Tuning a nanobody against a YdhG-like domain

The nanobody covers a patch of strands and loops on its target, a YdhG-like domain-containing protein. Aromatic side chains and a methionine share this surface with polar and charged groups.

Target sequence: MADSRTNAENTAATDAEAQTFTEEERAAMRERAKEQRRSRRASKADGERDVLEKIAEMDEPDRSMAERIHAIIKESAPDLTPRTWYGMPAYAKNGSVVCFFQSAGKFKTRYATLGFNDSANLDDGTMWPTAYALKELTPADEERIRELVKKAVS

Starting nanobody: QVQLVESGGGVVQAGGSLRLSCAASGSGYKILAMAWYRQAPGNVRRLVAAILIGLNTRNYEDSVRGRFTISRDNAENTVSLQMNSLKPEDTAIYYCNVNSRNRETGPERESWGQGTQVTVSS

A model of the two together, with the target as the first chain:
């Protein structure tokens, strides 16, 4: 029975030490947490501003589609952080881009693309789509995108 | 980890040309995108050109479109930027950027070169 007492004491001592922080220490921890939340909100707002600037640079129909998709993602997956990614609107979780909008005009392609990276939880059996061609957005397309985005972050 | 080495910067007169090159080294990674960014004094780093490998598409900042060409050599894991009709406004430190993923375990990661100076004199 070597060291089982030591392991239990170490675990209990660590838990007890965490639970016996003074009120001054707990107040400082609360203030640090508040500062971290404010910093994350400011960074998210900066990323959204950058994305909206890129969307504003697009020609139609890309701009209207990107605006709608941005709104859908903001509503359906509010924990995603907007950021620009290789000149595109993109939406990240824990620093990894989950999805992005590639404009047809900027990239000189036949259609815009809503793309999903490996961090998107879209697995469905042994085969599933990871990119969607967009020429316009109908109400049915918007509902499909809402469901895709909710699944991607689930 | 992917390591990046840029070369080809220098001083050139307006209207001239330069070719930047960036070699990516390392193993066990899948490259998803390769790009060039630049940073002029007092400004933030901004995208110049990118290749998205999976979609096989390219993006260019409007001010360089038609003058700069980004290209990739898969065999050497090298991305290049051909810069023609250079203007004094193109003066900046140019940074190579690679987005990659460890094929077995990792999330996406961006890697940056140390930068190469391009100076366009009038």
């Amino acid at each position: 029975m070597a060291d089982s007492r030591t392991n239990a004491e170490n675990t209990a001592a660590t838990d007890a030490e965490a639970q016996t922080f003074t009120e001054e220490e707990r107040a400082a921890m609360r203030e640090r947490a508040k500062e971290q939340r404010r910093s994350r909100r400011a960074s998210k707002a900066d990323g959204e501003r950058d994305v909206l600037e890129k969307i504003a640079e697009m020609d139609e129909p890309d701009r209207s589609m990107a605006e709608r998709i941005h709104a859908i993602i903001k509503e359906s997956a509010p924990d995603l952080t907007p950021r620009t990614w290789y000149g595109m609107p993109a939406y990240a979780k824990n620093g990894s881009v989950v999805c992005f909008f590639q404009s047809a005009g900027k990239f000189k392609t036949r259609y815009a693309t809503l793309g999903f990276n490996d961090s998107a939880n879209l697995d469905d059996g042994t085969m599933w789509p990871t990119a969607y061609a967009l020429k316009e957005l109908t109400p049915a397309d918007e509902e499909r995108i809402r469901e895709l985005v909710k699944k991607a972050v689930s | 980890q992917v390591q990046l080495v840029e070369s080809g910067g220098g001083v050139v007169q307006a209207g001239g040309s330069l070719r930047l090159s960036c070699a990516a080294s390392g193993s066990g990674y899948k490259i998803l995108a390769m790009a060039w960014y630049r940073q002029a004094p007092g400004n933030v780093r901004r995208l110049v050109a990118a290749i998205l490998i999976g979609l096989n598409t390219r993006n260019y900042e409007d001010s360089v479109r038609g003058r700069f060409t980004i290209s990739r050599d898969n065999a050497e894991n090298t991305v290049s930027l051909q810069m023609n009709s250079l203007k004094p406004e193109d003066t900046a430190i140019y940074y190579c950027n690679v987005n990659s993923r460890n094929r077995e375990t990792g999330p996406e990661r961006e890697s940056w070169g140390q930068g190469t100076q391009v100076t366009v004199s009038s």

The patch includes the target's Trp85, Met88, Phe100 and Gln102 in strands, and Tyr86, Lys106, Phe107 and Asp118 in loops. Numbering runs sequentially along each chain, with no antibody scheme. Every structure and outcome here is computed, and none has been tested in the laboratory. Mutations are always in the nanobody, and each variant is built from and compared with the current lead, initially the starting design.

What follows from L52P+R101K? In CDR2, Leu52 rests against the target's Tyr86, Met88 and Phe107, while Arg101 in CDR3 forms a salt bridge with target Asp118.

Prediction: Computed binding goes down sharply. The nanobody shifts, Pro52 keeps Met88 and Phe107 but loses Tyr86, and Lys101 only grazes Asp118. Binder Glu61 also loses its salt bridge to target Lys54. Proline may distort CDR2, though either mutation could contribute.

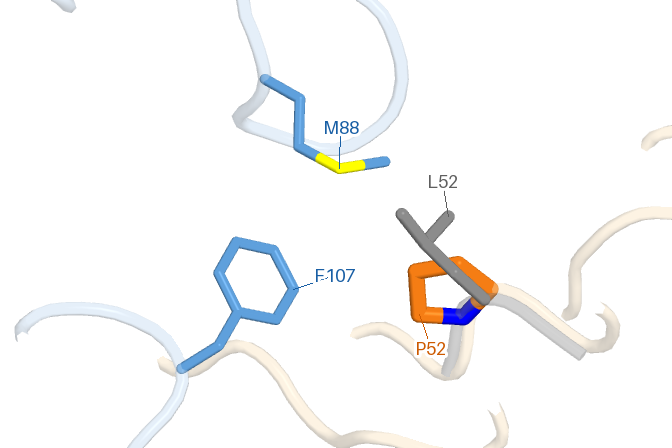
L52P near target Met88 and Phe107, with the old binder overlaid on the new pose, the old side chain gray, the new one orange and target residues blue. These views use one predicted model apiece and draw its polar contacts as dashes; the text goes by what most predictions agree on, which may be fewer bonds.

How does A33G+L55S fare? Ala33 in CDR1 touches target Tyr86, and Leu55 in CDR2 lies against target Phe100.

Prediction: This variant ranks far worse and has no reliable placement on the target. Both mutations remove nonpolar surface beside an aromatic ring, a plausible cost that cannot be divided between them.

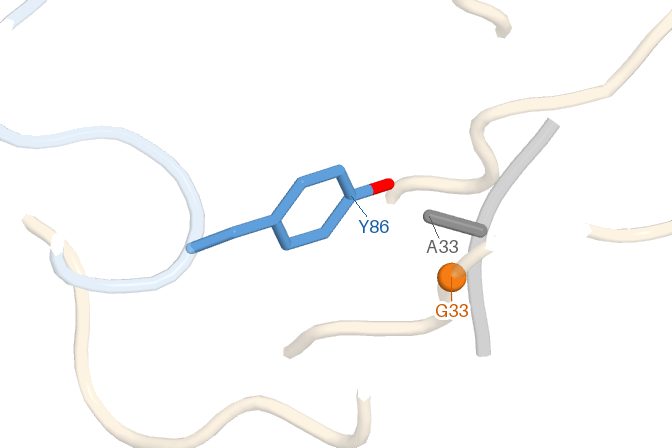
A33G beside target Tyr86.

Asn59 in CDR2 hydrogen-bonds to the backbone of target Tyr86 and leans on target Phe107. What does N59E do?

Prediction: The variant is a much poorer predicted binder, with an uncertain pose. Glutamate is longer, charged and unable to donate a side-chain hydrogen bond, so it probably cannot stand in for the amide.

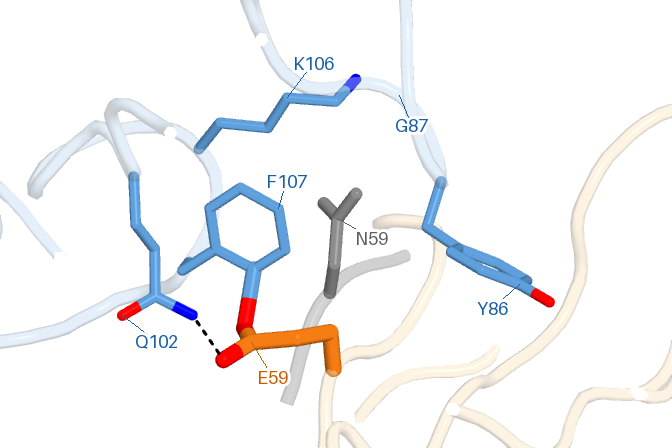
N59E among target Tyr86, Gly87, Gln102, Lys106 and Phe107.

What about L52T+R58N, both in CDR2? Leu52 contacts target Tyr86, Met88 and Phe107, whereas Arg58 merely brushes target Lys106 and Phe107.

Prediction: It ranks worse. In a shifted pose, Thr52 makes only glancing contact with target Trp85, Met88 and Gln102, as Asn58 does with Phe107. Binder Glu108 gains a backbone hydrogen bond to target Ser96, while binder Glu61 loses its salt bridge. Threonine may be too small and polar to replace leucine.

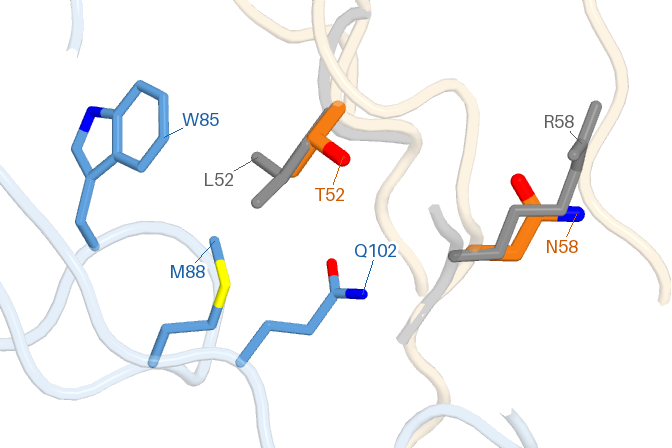
L52T+R58N near target Trp85, Met88 and Gln102, with the old binder overlaid on the new pose.

Leu55 sits against the ring of target Phe100. How does L55D compare?

Prediction: Computed binding drops a long way, and no dependable pose emerges. This single mutation suggests that a carboxylate, which is costly to strip of water, is a poor partner for the nonpolar ring.

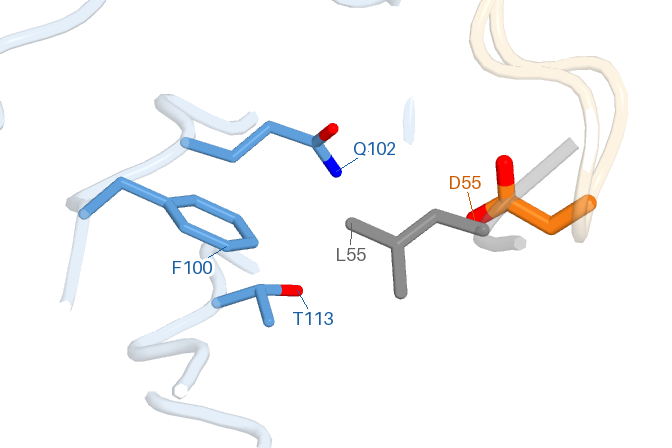
L55D placed on the lead's pose, near target Phe100, Gln102 and Thr113.

What happens with T57V+P107L? Thr57 in CDR2 touches and hydrogen-bonds to target Gln102, and Pro107 in CDR3 skims target Ser96.

Prediction: The result is a poorer predicted binder. The pose moves, Val57 lies against target Phe107, and binder Leu107 has no lasting contact. Binder Arg65 is no longer near the like charge of target Lys108. Valine resembles threonine in shape but lacks its hydroxyl, so the lost hydrogen bond is a likely cause, although P107L may share the blame.

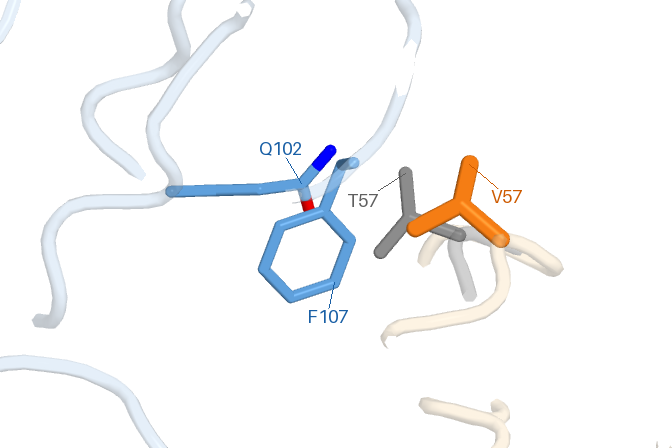
T57V near target Gln102 and Phe107, with the old binder overlaid on the new pose.

Asn97 in CDR3 both touches and hydrogen-bonds to target Tyr86. What is the effect of N97M?

Prediction: The variant ranks much worse, and its position on the target is unresolved. Methionine gives up the amide's hydrogen bonding, and its length may crowd the tyrosine.

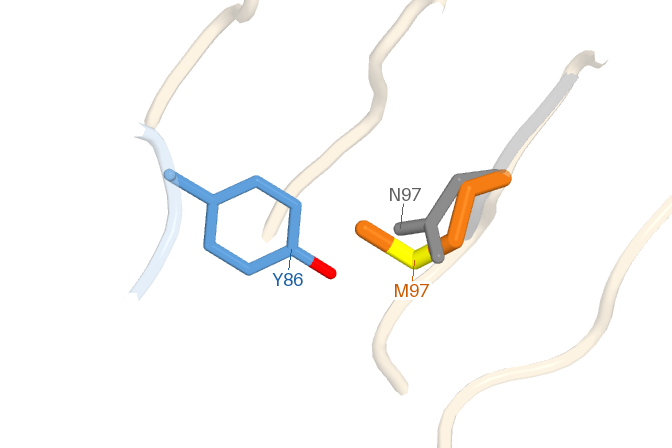
N97M placed on the lead's pose, beside target Tyr86.

Where does A50N+L55M rank? These CDR2 mutations replace Ala50, against target Tyr86, and Leu55, against target Phe100.

Prediction: It ranks far worse, without a trustworthy pose. Asparagine may be too polar for its spot beside Tyr86, or flexible methionine may fit Phe100 less well. The pair does not tell us which.

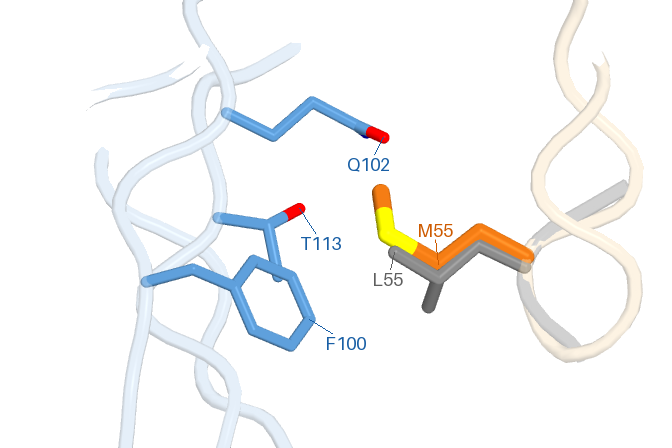
L55M placed on the lead's pose, near target Phe100, Gln102 and Thr113.

How does L52D+R58S perform? Leu52 meets target Tyr86, Met88 and Phe107, and Arg58 lightly touches target Lys106 and Phe107.

Prediction: Computed binding falls steeply, leaving no clear pose. A negative charge among largely nonpolar side chains is the likeliest reason, though losing the arginine may matter too.

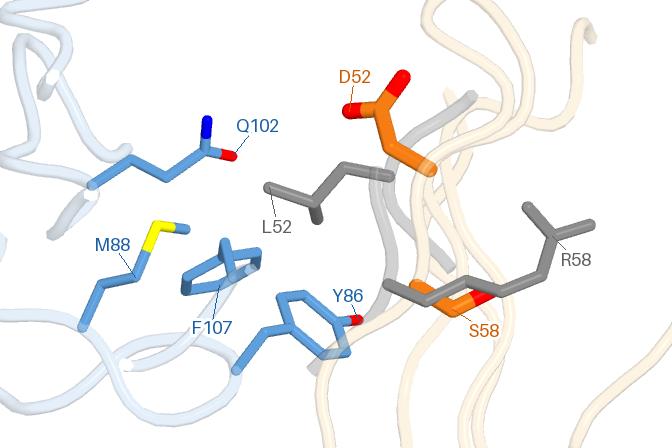
L52D+R58S placed on the lead's pose, near target Tyr86, Met88, Gln102 and Phe107.

Asn59 links the backbone of target Tyr86 with target Phe107, while Val98 in CDR3 hardly reaches Tyr86. What comes of N59F+V98T?

Prediction: This is a far poorer predicted binder that cannot be placed with confidence. Phenylalanine adds bulk and removes the hydrogen-bonding amide, which probably outweighs any ring contact. The share due to V98T is unknown.

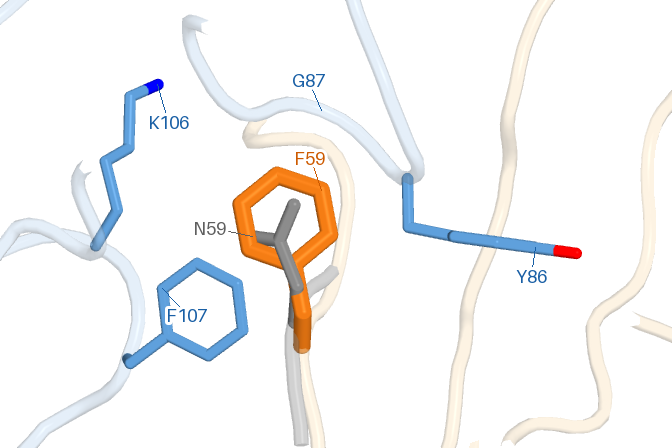
N59F placed on the lead's pose, near target Tyr86, Gly87, Lys106 and Phe107.

What if the same Asn59, between target Tyr86 and Phe107, takes a side chain of similar size through N59L?

Prediction: The variant ranks far worse and lacks a settled pose. With glutamate, phenylalanine and leucine variants all faring badly, the position appears to need the amide's hydrogen bond as well as a suitable size.

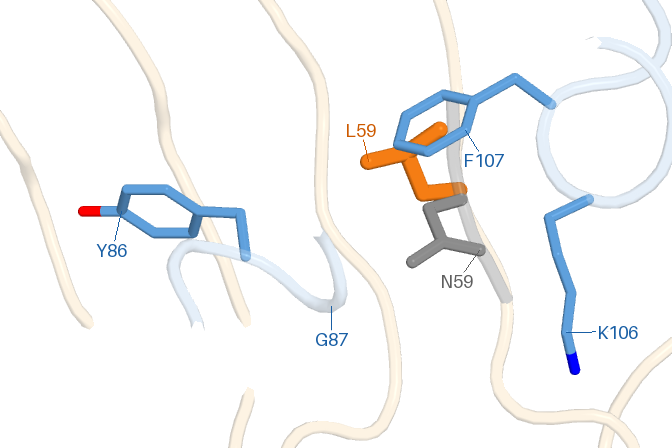
N59L placed on the lead's pose, near target Tyr86, Gly87, Lys106 and Phe107.

Ala35 in CDR1 and Asn99 in CDR3 both lie against target Tyr86. What does A35G+N99I bring?

Prediction: Computed binding goes down greatly, and the pose is in doubt. Glycine removes a methyl group beside the ring and branched isoleucine may crowd it, so either could be responsible.

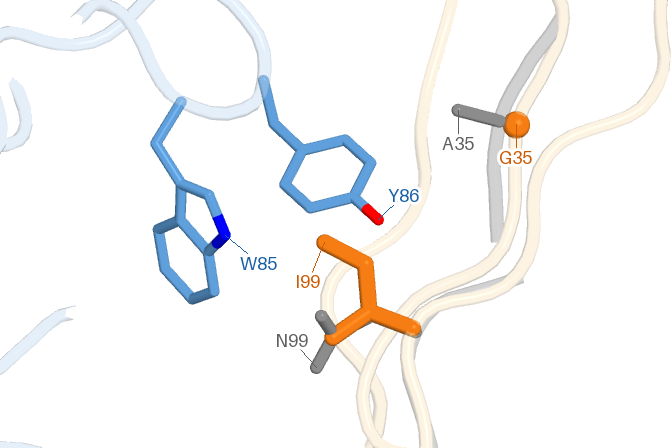
A35G+N99I placed on the lead's pose, near target Trp85 and Tyr86.

How does N99A+R101W compare? Asn99 contacts target Tyr86, and Arg101 lies along target Asp118 and pairs with its charge.

Prediction: It is a better predicted binder and becomes the current lead. In a shifted pose, Ala99 still touches Tyr86 and hydrogen-bonds to it through the binder backbone. Trp101 only brushes Asp118, and binder Glu61 loses its salt bridge to target Lys54. The smaller alanine may let the backbone approach the tyrosine, but neither mutation is tested alone.

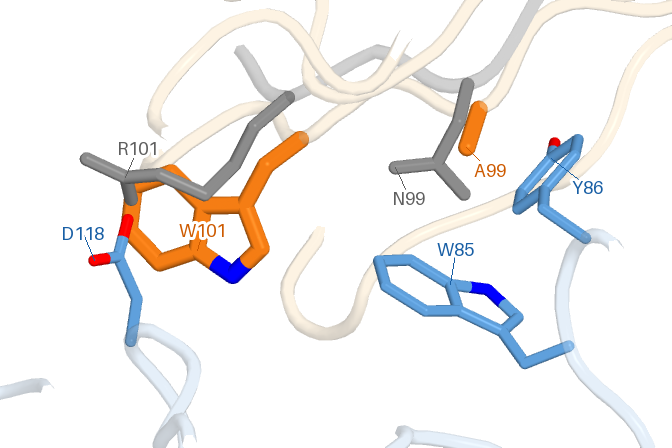
N99A+R101W with target Trp85, Tyr86 and Asp118.

In this lead, Lys30 in CDR1 forms a salt bridge with target Asp118, which Trp101 grazes. What does K30N+W101Y change?

Prediction: Computed binding stays about level, and the lead is kept. Asn30 has no steady partner, Tyr101 settles against Asp118, and binder Glu108 loses its packing against target Ser96 and Val97. Gains and losses may cancel, or these contacts may matter little.

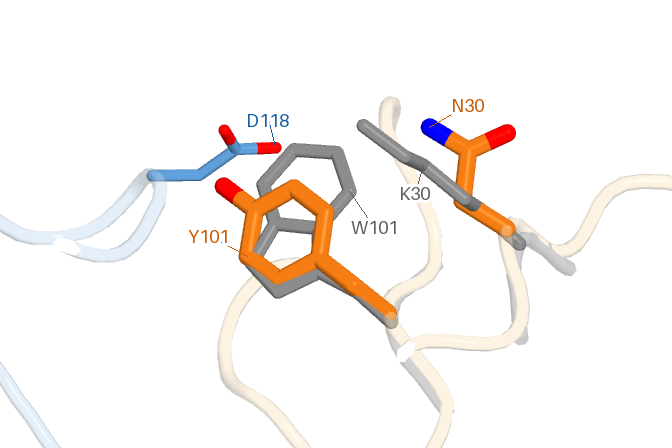
K30N+W101Y beside target Asp118.

Thr57 still hydrogen-bonds to target Gln102. What follows from T57E?

Prediction: The variant ranks far worse. The nanobody adopts a different pose, with Glu57 forming a salt bridge to target Arg37. Together with the valine variant, this suggests that the site beside Gln102 suits a short, neutral side chain that can hydrogen-bond.

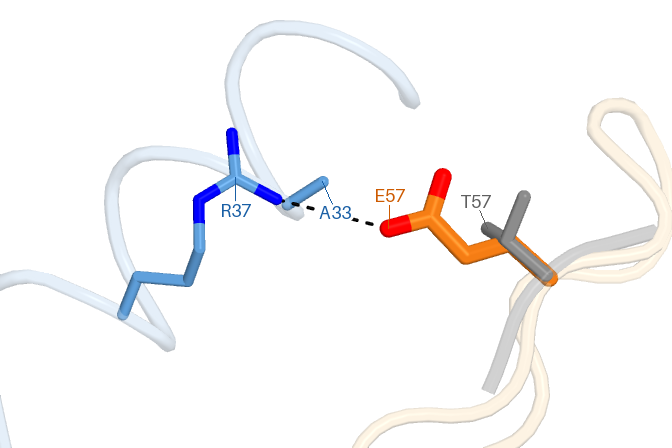
T57E near the target's Ala33 and Arg37, with the old binder overlaid on the new pose.

In the current lead, Leu52 rests on target Tyr86 and Met88. How does L52I fare?

Prediction: Computed binding goes up, and the mutation is carried forward. Ile52 keeps the same partners, while binder Lys30 gains packing against target Asp118. Unlike proline, threonine or aspartate, isoleucine preserves leucine's nonpolar bulk. Its branching may fit better, though the contacts do not show why.

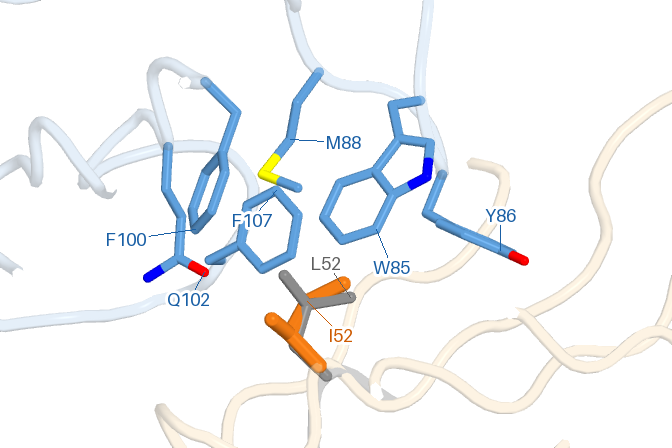
L52I among target Trp85, Tyr86, Met88, Phe100, Gln102 and Phe107.

What about I53V+P107T? Ile53 in CDR2 has no lasting target contact, and Pro107 just reaches target Asn94 and Ser96.

Prediction: This variant ranks better and takes over as the current lead. Val53 has no steady contact either, Thr107 skims Ser96, and binder Ala33 gains contact with target Trp85. The mutated residues' contacts do not explain the gain, which may reflect a small adjustment of the loops.

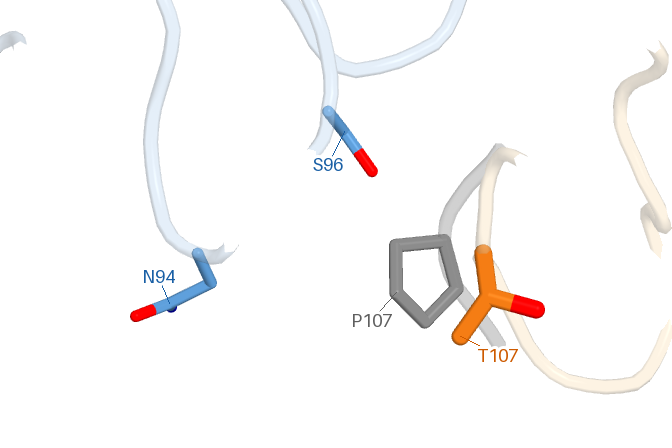
P107T near target Asn94 and Ser96.

Ala50 touches target Tyr86. What is the effect of A50V?

Prediction: It ranks about the same, so the lead keeps alanine. Val50 stays against Tyr86, binder Tyr37 joins it there, and binder Thr57 gains contact with target Thr109. However, the binder loses Ile52's contact with Tyr86, Asn59's hydrogen bond to the Tyr86 backbone, and Asp62's salt bridge to target Lys106. The added bulk seems to trade some contacts for others.

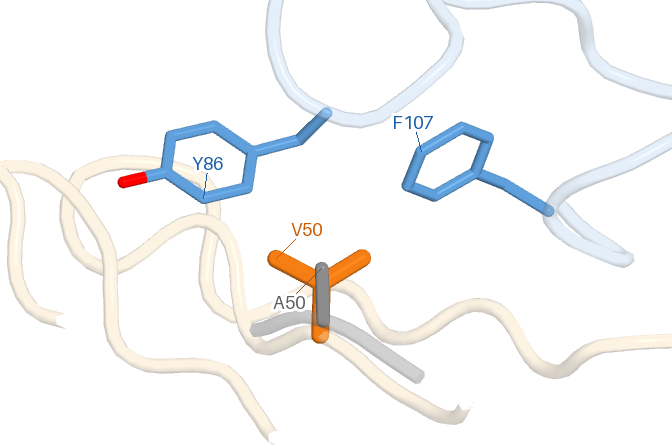
A50V with target Tyr86 and Phe107.

The best design overall carries L52I+I53V+N99A+R101W+P107T. It is a far better predicted binder than the starting nanobody, and its interface is modelled with confidence.

Its sequence: QVQLVESGGGVVQAGGSLRLSCAASGSGYKILAMAWYRQAPGNVRRLVAAIIVGLNTRNYEDSVRGRFTISRDNAENTVSLQMNSLKPEDTAIYYCNVASWNRETGTERESWGQGTQVTVSS

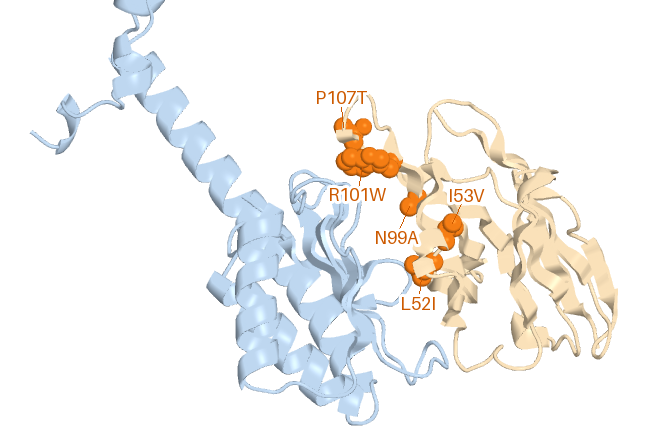
The whole final complex, with the target pale blue, the binder pale orange and side chains that differ from the start as orange spheres.

The predictions favor a binder that closely surrounds target Tyr86. The nanobody does so with small residues at 33, 35, 50 and 99, nonpolar Leu47 and Ile52, and hydrogen bonds from Asn59, Asn97 and the Ala99 backbone. Valine is tolerated at 50. Nearby, they favor isoleucine at binder position 52 against target Met88 and Phe107, leucine at 55 against target Phe100 and Thr113, and threonine at 57 to hydrogen-bond with target Gln102.

Around this core, binder Lys30, Asp62 and Glu110 pair with target Asp118, Lys106 and Arg83, respectively, and binder Trp101 rests on target Asp118 and Ser119. The outer contacts look more negotiable, since some variants lose salt bridges without a net predicted cost. The predictions argue against acidic residues at binder positions 52, 55, 57 and 59, and against nonpolar replacements for Asn59 or Asn97. Less certainly, because the evidence comes from paired mutations, they also disfavor glycine at 33 or 35, proline or threonine at 52, and isoleucine at 99.